# A nanobody against a Bacillaceae metal ABC transporter ATPase

The starting design was a 119-residue nanobody that sat against a helix and a neighbouring strand of its target, a metal ABC transporter ATPase from Bacillaceae. The target sequence may represent a single domain. All structures and binding effects described here came from computation, not experiment.

Target: MLYEVKKLLLTRRIKDLLEKNQITILHYIPGRVRLCSPLWKQHPEIITRLIFECKNENRIRSVTYSNETGSLLVKFDATPVTDLYQIEMWIETLGSILNGNK

Starting nanobody: QVQLQESGGGLVQSGGSLRLSCAASRNIFRFNAGGWYRQAPGNQRELVASIFSSGGTTYVDSVKGRFTISRDIAENTVYLQMNSLNPEDTAVYYCKGALEYNGILTIYWGKGTQVTVSS

A model of the two together, with the target as the first chain:
Amino acid sequence: MLYEVKKLLLTRRIKDLLEKNQITILHYIPGRVRLCSPLWKQHPEIITRLIFECKNENRIRSVTYSNETGSLLVKFDATPVTDLYQIEMWIETLGSILNGNK
Amino acid sequence: QVQLQESGGGLVQSGGSLRLSCAASRNIFRFNAGGWYRQAPGNQRELVASIFSSGGTTYVDSVKGRFTISRDIAENTVYLQMNSLNPEDTAVYYCKGALEYNGILTIYWGKGTQVTVSS
Repeated sequence: MLYEVKKLLLTRRIKDLLEKNQITILHYIPGRVRLCSPLWKQHPEIITRLIFECKNENRIRSVTYSNETGSLLVKFDATPVTDLYQIEMWIETLGSILNGNK
Repeated sequence: QVQLQESGGGLVQSGGSLRLSCAASRNIFRFNAGGWYRQAPGNQRELVASIFSSGGTTYVDSVKGRFTISRDIAENTVYLQMNSLNPEDTAVYYCKGALEYNGILTIYWGKGTQVTVSS
């Protein structure tokens, strides 16, 4: 029960982070996700920093941003992650990057 | 295909200076942002300095006032000037770049250059 409650709370935090930053998931399969946000075209420094910081993660294989489409392609290690603490740390890191440029 | 090429590493005495350079193997890939990272044996790779197209820079506390990151847009090169070096700066230094080609921005890493500071 504690595990399932924490999982629900983290899912809510992810949803809120995406909505606050106007991030839409355009396409997802295991190991590959494409995202977009109108904020990235308006604030290229944000997307540049996001790309720069994301590639520090060992599980991220590549990060590519297209100026023309305003979309971000992330390729990653799709091995399932069940450690909710690790997921929480990733959410906090992303939030810091995205919020620090407001 | 493009690679980042570091140069300027080597052996230097404590208190000395080195200047690291990083260039893309193909000039049509243009730096949008650059950074230097270092890894000492047994440690994780850590940020040293970064520079963004806005001109904004970031430094780790241990190098502030001693290291300066800069770039030359015309030469498409990112530099790290390292002054007042001490033995704790000994590490492999890696260049990281956000390079743009045909509107596509992609992250690249260099292979690293050794910096050794003797006491």

Residues are numbered sequentially along each chain, without an antibody numbering scheme. Both chains have a Phe52, so its owner is always given.

On the target's helix, Thr48 hydrogen-bonded to Asn32 of CDR1, while the target's Phe52 lay against the binder's Ala33, Phe52 and Lys96. Lys96 also hydrogen-bonded to the helix backbone and to the target's Asn56. Further along CDR3, Leu105 and Ile107 rested on the target's Ile51, and the backbones of Leu105 and Gly103 paired with the target's Tyr65 and Asn67, in the strand and the following loop.

Each trial mutated the best design so far, called the incumbent, and was judged against it. Every mutation was in the binder.

## CDR1 and CDR3 along the helix and strand

Trial 1 combined Ala33→His in CDR1 with Glu100→Tyr, Gly103→Thr and Ile104→Asp in CDR3. The variant was expected to be a much weaker binder. Ala33 had lain against the target's Phe52, Glu100 and Gly103 by its Asn67, and Ile104 on its Ser66. No reliable complex emerged, so the new contacts were unknown and no single mutation could be blamed.

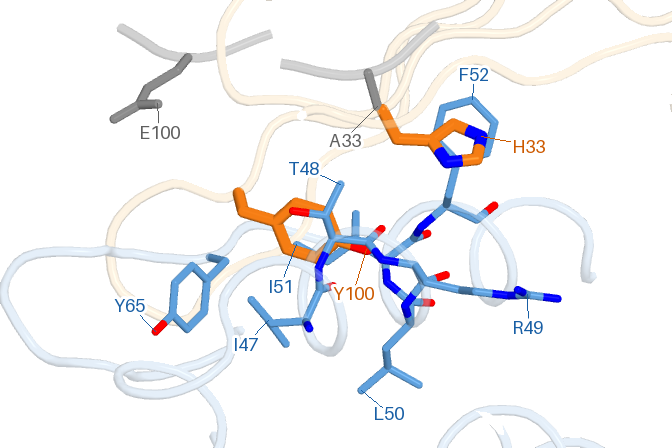
Ala33→His and Glu100→Tyr near the target's Thr48, Phe52 and Tyr65, with old side chains in gray, new ones in orange and target residues in blue. In every panel, a dashed line is a polar contact in that particular model; the text goes by what most predictions agree on, which may be fewer bonds.

Trial 2 made Ala33→Ile, Gly97→Arg, Glu100→Asn and Gly103→His, and predicted binding fell steeply. Again the nanobody could not be placed with confidence. Ala33 and CDR3's Gly97 were small residues beside the target's Phe52, so larger ones may have crowded that ring.

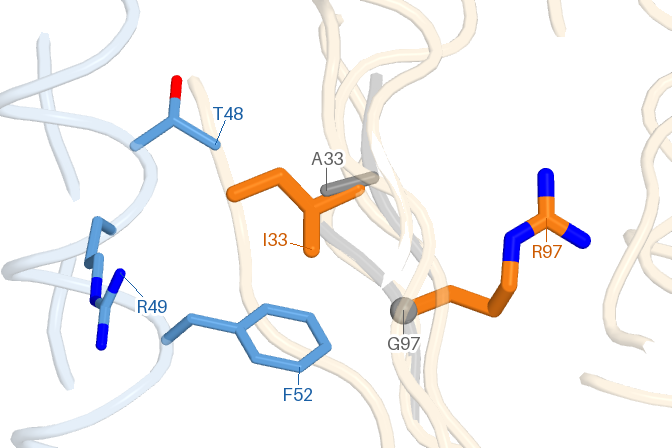
Ala33→Ile and Gly97→Arg with the target's Thr48, Arg49 and Phe52.

## CDR2 and CDR1 beside the helix

Trial 3 introduced Gly56→Glu in CDR2, giving what was expected to be a stronger binder. Glycine had made no lasting contact, whereas glutamate formed a salt bridge with the target's Arg49. Pairing a negative side chain with that positive one plausibly explained the gain. This variant became the incumbent.

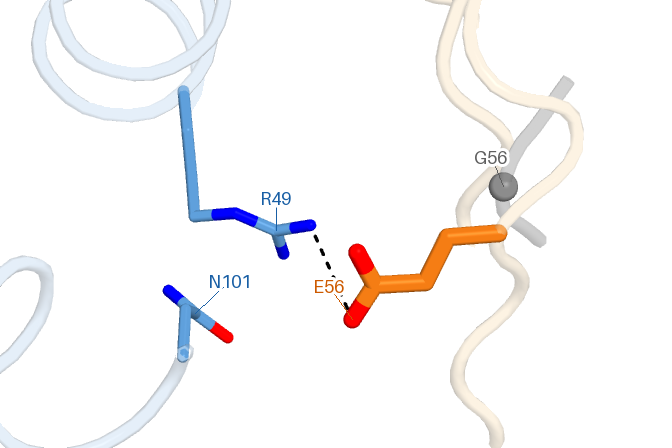
Gly56→Glu with the target's Arg49 and Asn101.

Trial 4 tested Gly34→Ala in CDR1, and expected binding was about the same. Both residues only grazed the target's Phe52, so the added methyl group apparently fitted without contributing much. The mutation was not kept.

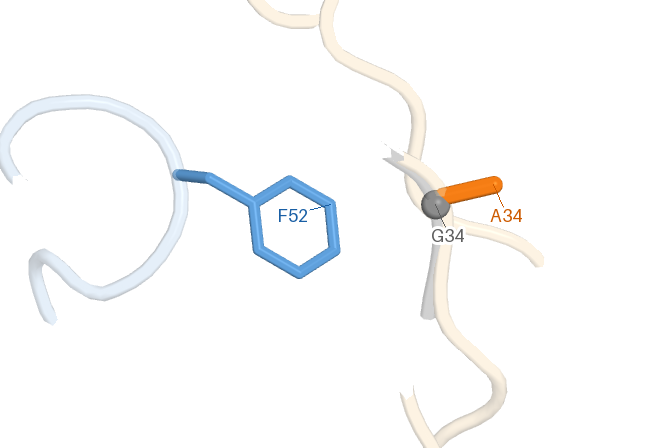
Gly34→Ala beside the target's Phe52.

## CDR3 between helix and strand

With Leu105→Val in trial 5, the nanobody was expected to bind about as well as before. Leucine had nestled against the target's Thr48, Ile51 and Tyr65. The shorter valine lost that packing but kept the backbone bond to Tyr65, and the binder's Gly103 gained a hydrogen bond to the target's Asn67. Backbone pairing may have mattered more here than side-chain reach. Leucine stayed.

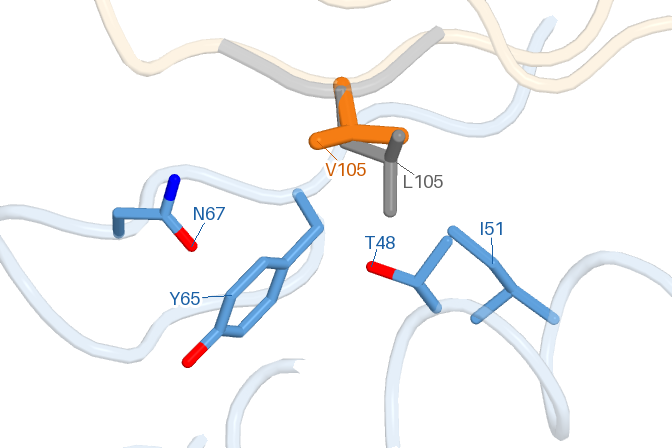
Leu105→Val with the target's Thr48, Ile51, Tyr65 and Asn67.

Trial 6 joined Ser50→His in CDR2 to Gly97→Leu, Ala98→Glu and Ile107→Thr in CDR3. A far weaker binder was predicted, with no dependable pose. All four original residues had touched the target's Phe52, Gly97 and Ala98 only lightly. Added bulk and a negative charge around a nonpolar ring were possible causes.

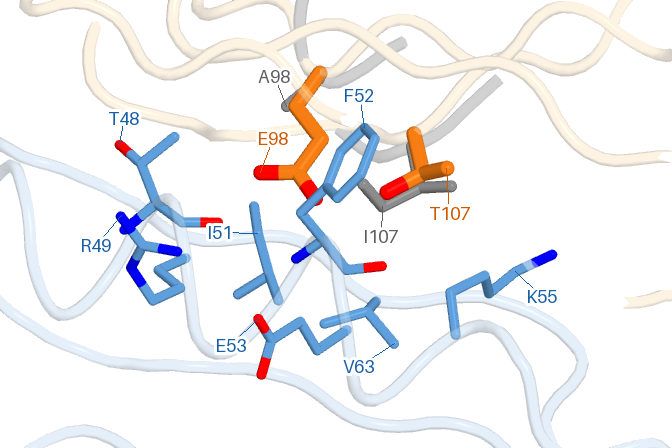
Ile107→Thr and Ala98→Glu near the target's Thr48, Ile51, Phe52 and Lys55.

Trial 7 made Ile107→Ala alone, and the result was expected to be a stronger binder. Isoleucine had pressed on the target's Ile51 and Phe52, while alanine merely brushed Ile51 and Val63. However, the binder's Ala98 now packed against the target's Phe52, Leu105 reached its Ile47, and Lys96 bonded to the backbone of its Cys54. Removing bulk seemingly let the rest of CDR3 settle closer. Ala107 joined Glu56 in the incumbent.

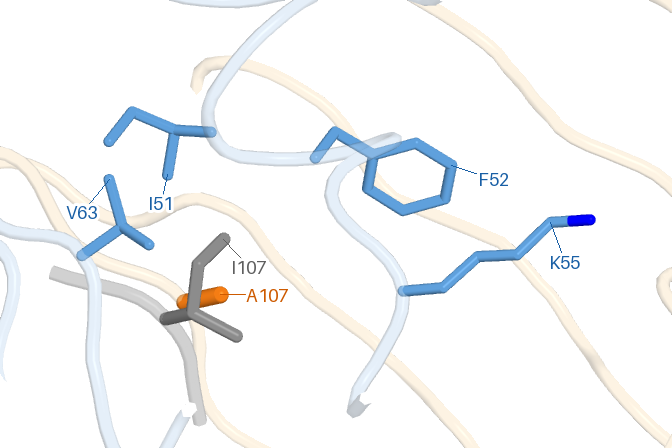
Ile107→Ala with the target's Ile51, Phe52, Lys55 and Val63.

## Around the target's Phe52

Trial 8 returned to CDR1 with Gly34→Leu, which was expected to make a much weaker binder. Glycine had just skimmed the target's Phe52, and leucine left the docking uncertain. Since alanine had been tolerated, the likely problem was size, either at the interface or within the nanobody's own fold.

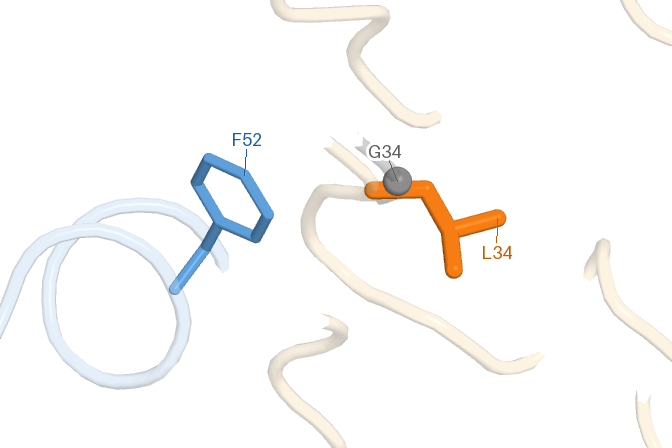
Gly34→Leu beside the target's Phe52.

In trial 9, Asn32→His, Ala33→Val, Ser50→Asn and Leu105→Ala together sharply weakened predicted binding. Asn32 had by then been only lightly touching the target's Thr48. Ala33 and Ser50 had flanked the target's Phe52, and Leu105 had covered its Ile47, Thr48 and Ile51. Without a trustworthy model, crowding could not be distinguished from lost packing.

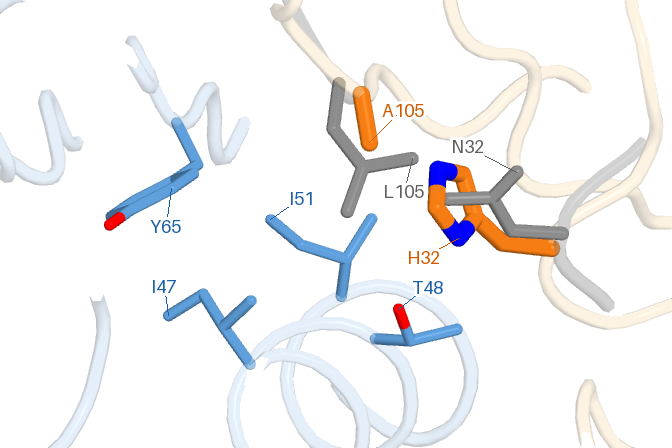
Leu105→Ala and Asn32→His with the target's Ile47, Thr48, Ile51 and Tyr65.

Trial 10 brought Ser50→Trp, Phe52→Trp and Glu56→Asp into CDR2, along with Leu105→Tyr in CDR3. This too was expected to be a far weaker binder, and it found no convincing placement. Larger aromatic side chains may not have fitted where the originals had packed against the helix, and the shorter aspartate may have struggled to reach the target's Arg49.

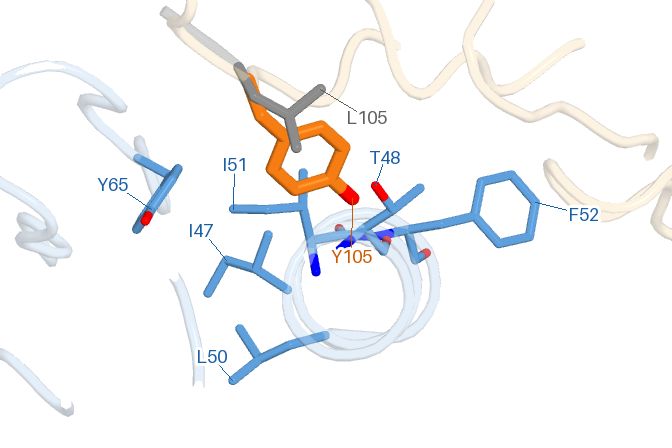
Leu105→Tyr among the target's Ile47, Thr48, Ile51, Phe52 and Tyr65.

Trial 11 changed only the binder's Phe52→Ile, and a much weaker binder was expected. The ring had spanned the target's Thr48, Arg49 and Phe52, but isoleucine reached only Thr48. The binder's Leu105 also lost its packing on the target's Ile47 and Thr48, although Asn32 regained its hydrogen bond to Thr48. Being hydrophobic was apparently not enough, and this site seemed to need a broad, flat ring.

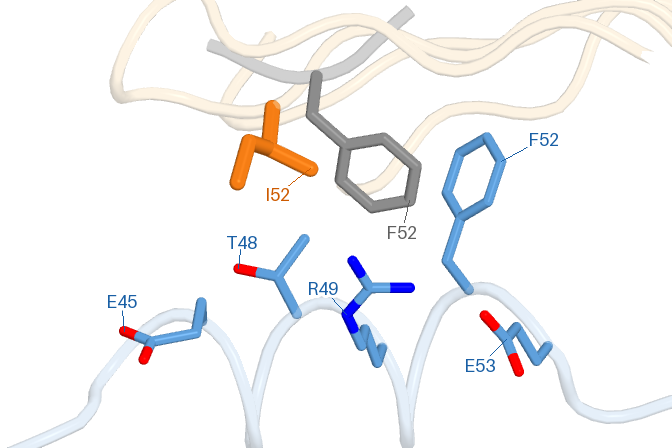
The binder's Phe52→Ile with the target's Thr48, Arg49 and Phe52.

Trial 12 combined Asn32→Ala and Gly34→Ala in CDR1 with Ala98→Val and Gly103→Thr in CDR3. The new design was expected to be a stronger binder. Val98 extended alanine's contact with the target's Phe52 to include Thr48 and Ile51. Thr103 kept the backbone bond to the target's Asn67 and added packing on Glu68, while both CDR1 positions remained marginal contacts.

Elsewhere, the binder's framework Tyr37 came to rest on the target's Phe52 and Asn56, hydrogen-bonding to the latter. Ala33's contact with that ring was lost, as were the Lys96 bond to the target's Cys54 and Leu105's packing on its Ile47. Fuller coverage of the helix by valine was a plausible benefit, but no variant isolated it. All four mutations entered the incumbent.

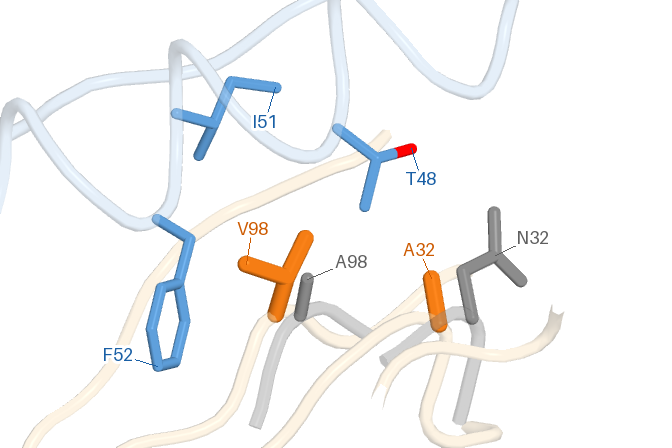
Ala98→Val and Asn32→Ala with the target's Thr48, Ile51 and Phe52.

Trial 13 tried Val98→Trp, and expected binding dropped heavily. Valine had fitted among the target's Thr48, Ile51 and Phe52, whereas tryptophan yielded no credible complex. A space that accepted alanine and valine was probably too small for a double ring.

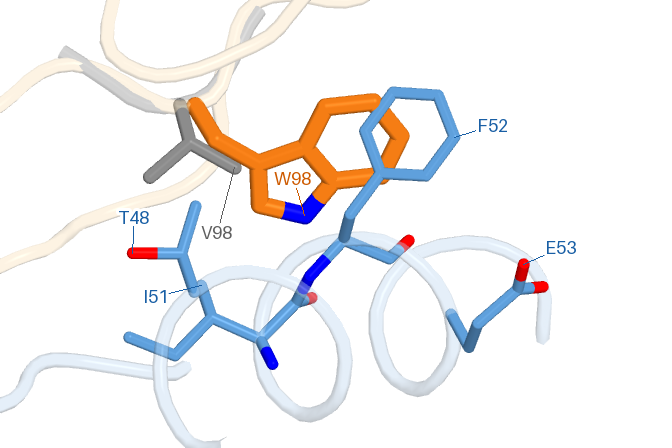
Val98→Trp with the target's Thr48, Ile51, Phe52 and Glu53.

## The strand edge and the end of the helix

After Ile104→Ala in trial 14, predicted binding was essentially unchanged. This CDR3 isoleucine had leaned on the target's Ser66, and alanine made only glancing contact with Thr64, Tyr65 and Ser66. A large hydrophobic group seemed to add little against this fairly polar strand. The incumbent kept isoleucine.

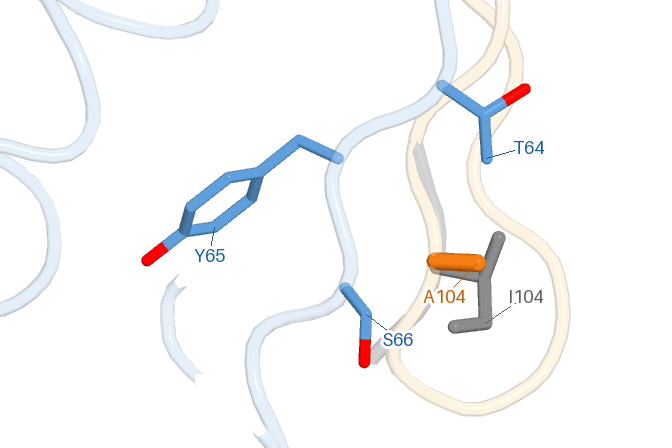
Ile104→Ala along the target's Thr64, Tyr65 and Ser66.

Trial 15 grouped Gly35→Pro in CDR1 with Lys96→Leu, Thr103→Ile and Ala107→Lys in CDR3. The outcome was a much weaker expected binder with no settled pose. Leucine could not make Lys96's side-chain hydrogen bonds, and Ala107 had by then been packing on the target's Ile51 and Lys55, where another lysine might be repelled. Proline could also have strained the backbone near the target's Phe52. These possibilities could not be separated.

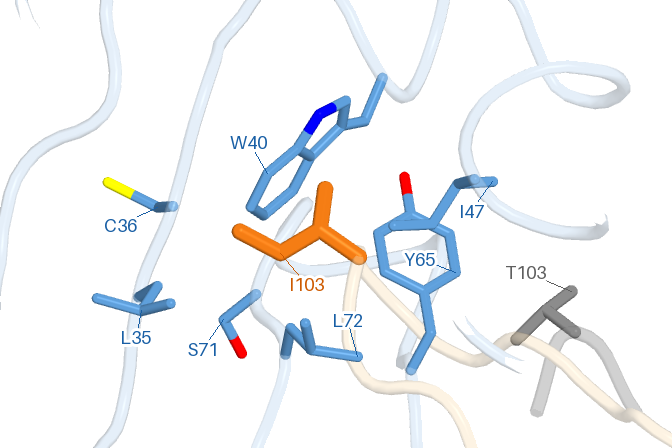
Thr103→Ile with the target's Trp40, Ile47, Tyr65 and Leu72.

Trial 16 made the charge-preserving swap Lys96→Arg, which was expected to be a weaker binder. Lysine had packed on the target's Phe52 and Lys55 and hydrogen-bonded to its Asn56 and helix backbone. Arginine kept the ring contact and bonded to the backbone of the target's Ile51, Phe52 and Cys54, but no longer to Asn56. The binder's Tyr37 shifted from Asn56 to Lys55, and Ala107 lost touch with Lys55. The extra backbone bonds apparently did not repay the disruption around Asn56.

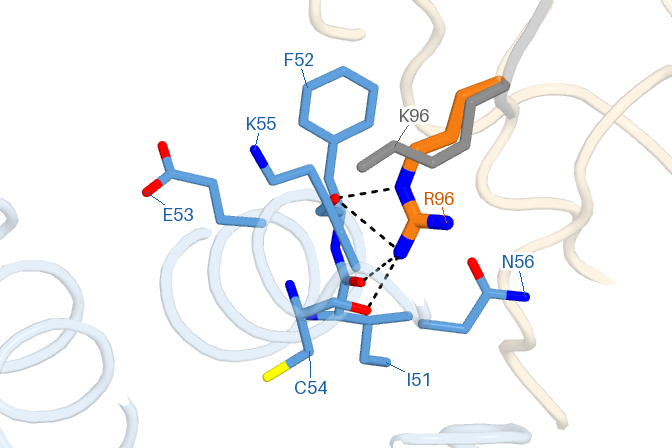
Lys96→Arg with the target's Ile51, Phe52, Cys54, Lys55 and Asn56.

Trial 17 tested Thr103→Leu, and neither a stronger nor a weaker binder was expected. Leucine kept the backbone bond to the target's Asn67 but lost the packing on Glu68, suggesting that this side-chain contact mattered little. Threonine remained.

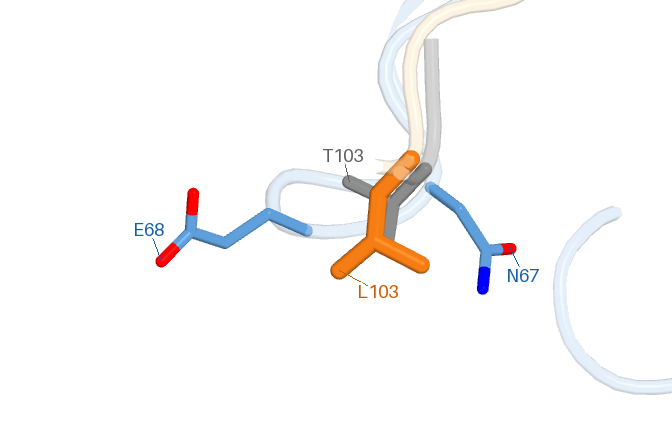
Thr103→Leu beside the target's Asn67 and Glu68.

Trial 18 combined Ala34→Pro, Gly35→Ser, Phe52→Tyr and Leu105→Ile, and the variant was expected to be a far weaker binder. Its position on the target was unresolved. The mutations altered CDR1 next to the target's Phe52, added a hydroxyl to the CDR2 ring lying on the helix, and moved the side-chain branch that faced the target's Ile51 and Tyr65. Proline may have distorted CDR1, but the cause stayed open.

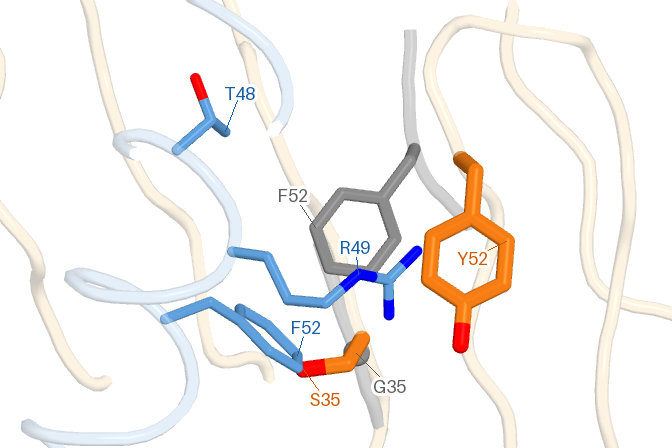
The binder's Phe52→Tyr and Gly35→Ser with the target's Thr48, Arg49 and Phe52.

## The whole interface

The best design was the one from trial 12, carrying Asn32→Ala, Gly34→Ala, Gly56→Glu, Ala98→Val, Gly103→Thr and Ile107→Ala. It was expected to be a much stronger binder than the starting nanobody, and its interface was modelled with confidence. In that model, the binder's Thr106 also hydrogen-bonded to the target's Thr64, and framework Trp109 lay against the target's Lys55 and bonded to its backbone.

Final nanobody: QVQLQESGGGLVQSGGSLRLSCAASRNIFRFAAAGWYRQAPGNQRELVASIFSSGETTYVDSVKGRFTISRDIAENTVYLQMNSLNPEDTAVYYCKGVLEYNTILTAYWGKGTQVTVSS

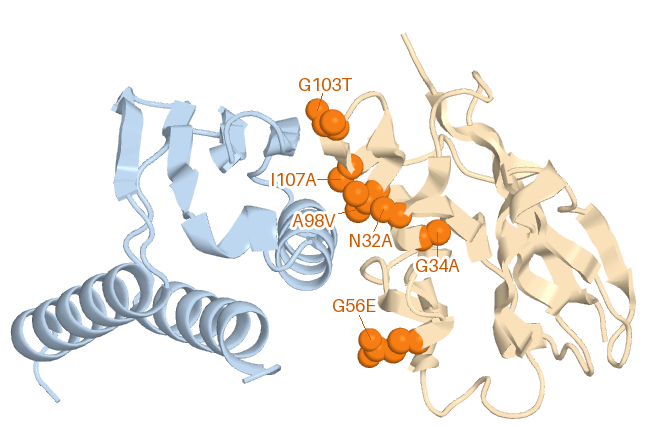
The final complex, with the target in pale blue, the binder in pale orange and side chains that differ from the start as orange spheres.

The predictions favored a close fit around the target's Thr48, Ile51 and Phe52, with phenylalanine at binder position 52, a compact hydrophobic residue such as valine at 98, and small residues at 34 and 107. On the helix's polar side chains, they favored glutamate at 56 to pair with Arg49, and lysine at 96 alongside Tyr37 to engage Asn56. Along the strand and loop, backbone pairing from binder positions 105 and 103 to Tyr65 and Asn67 persisted, and the single side-chain swaps tried from 103 to 105 made little difference.

The predictions disfavored bulky residues at 34 or 98, isoleucine in place of the ring at 52, and arginine at 96. Combinations that placed several larger side chains around the target's Phe52 also fared poorly, although their individual effects remained unknown.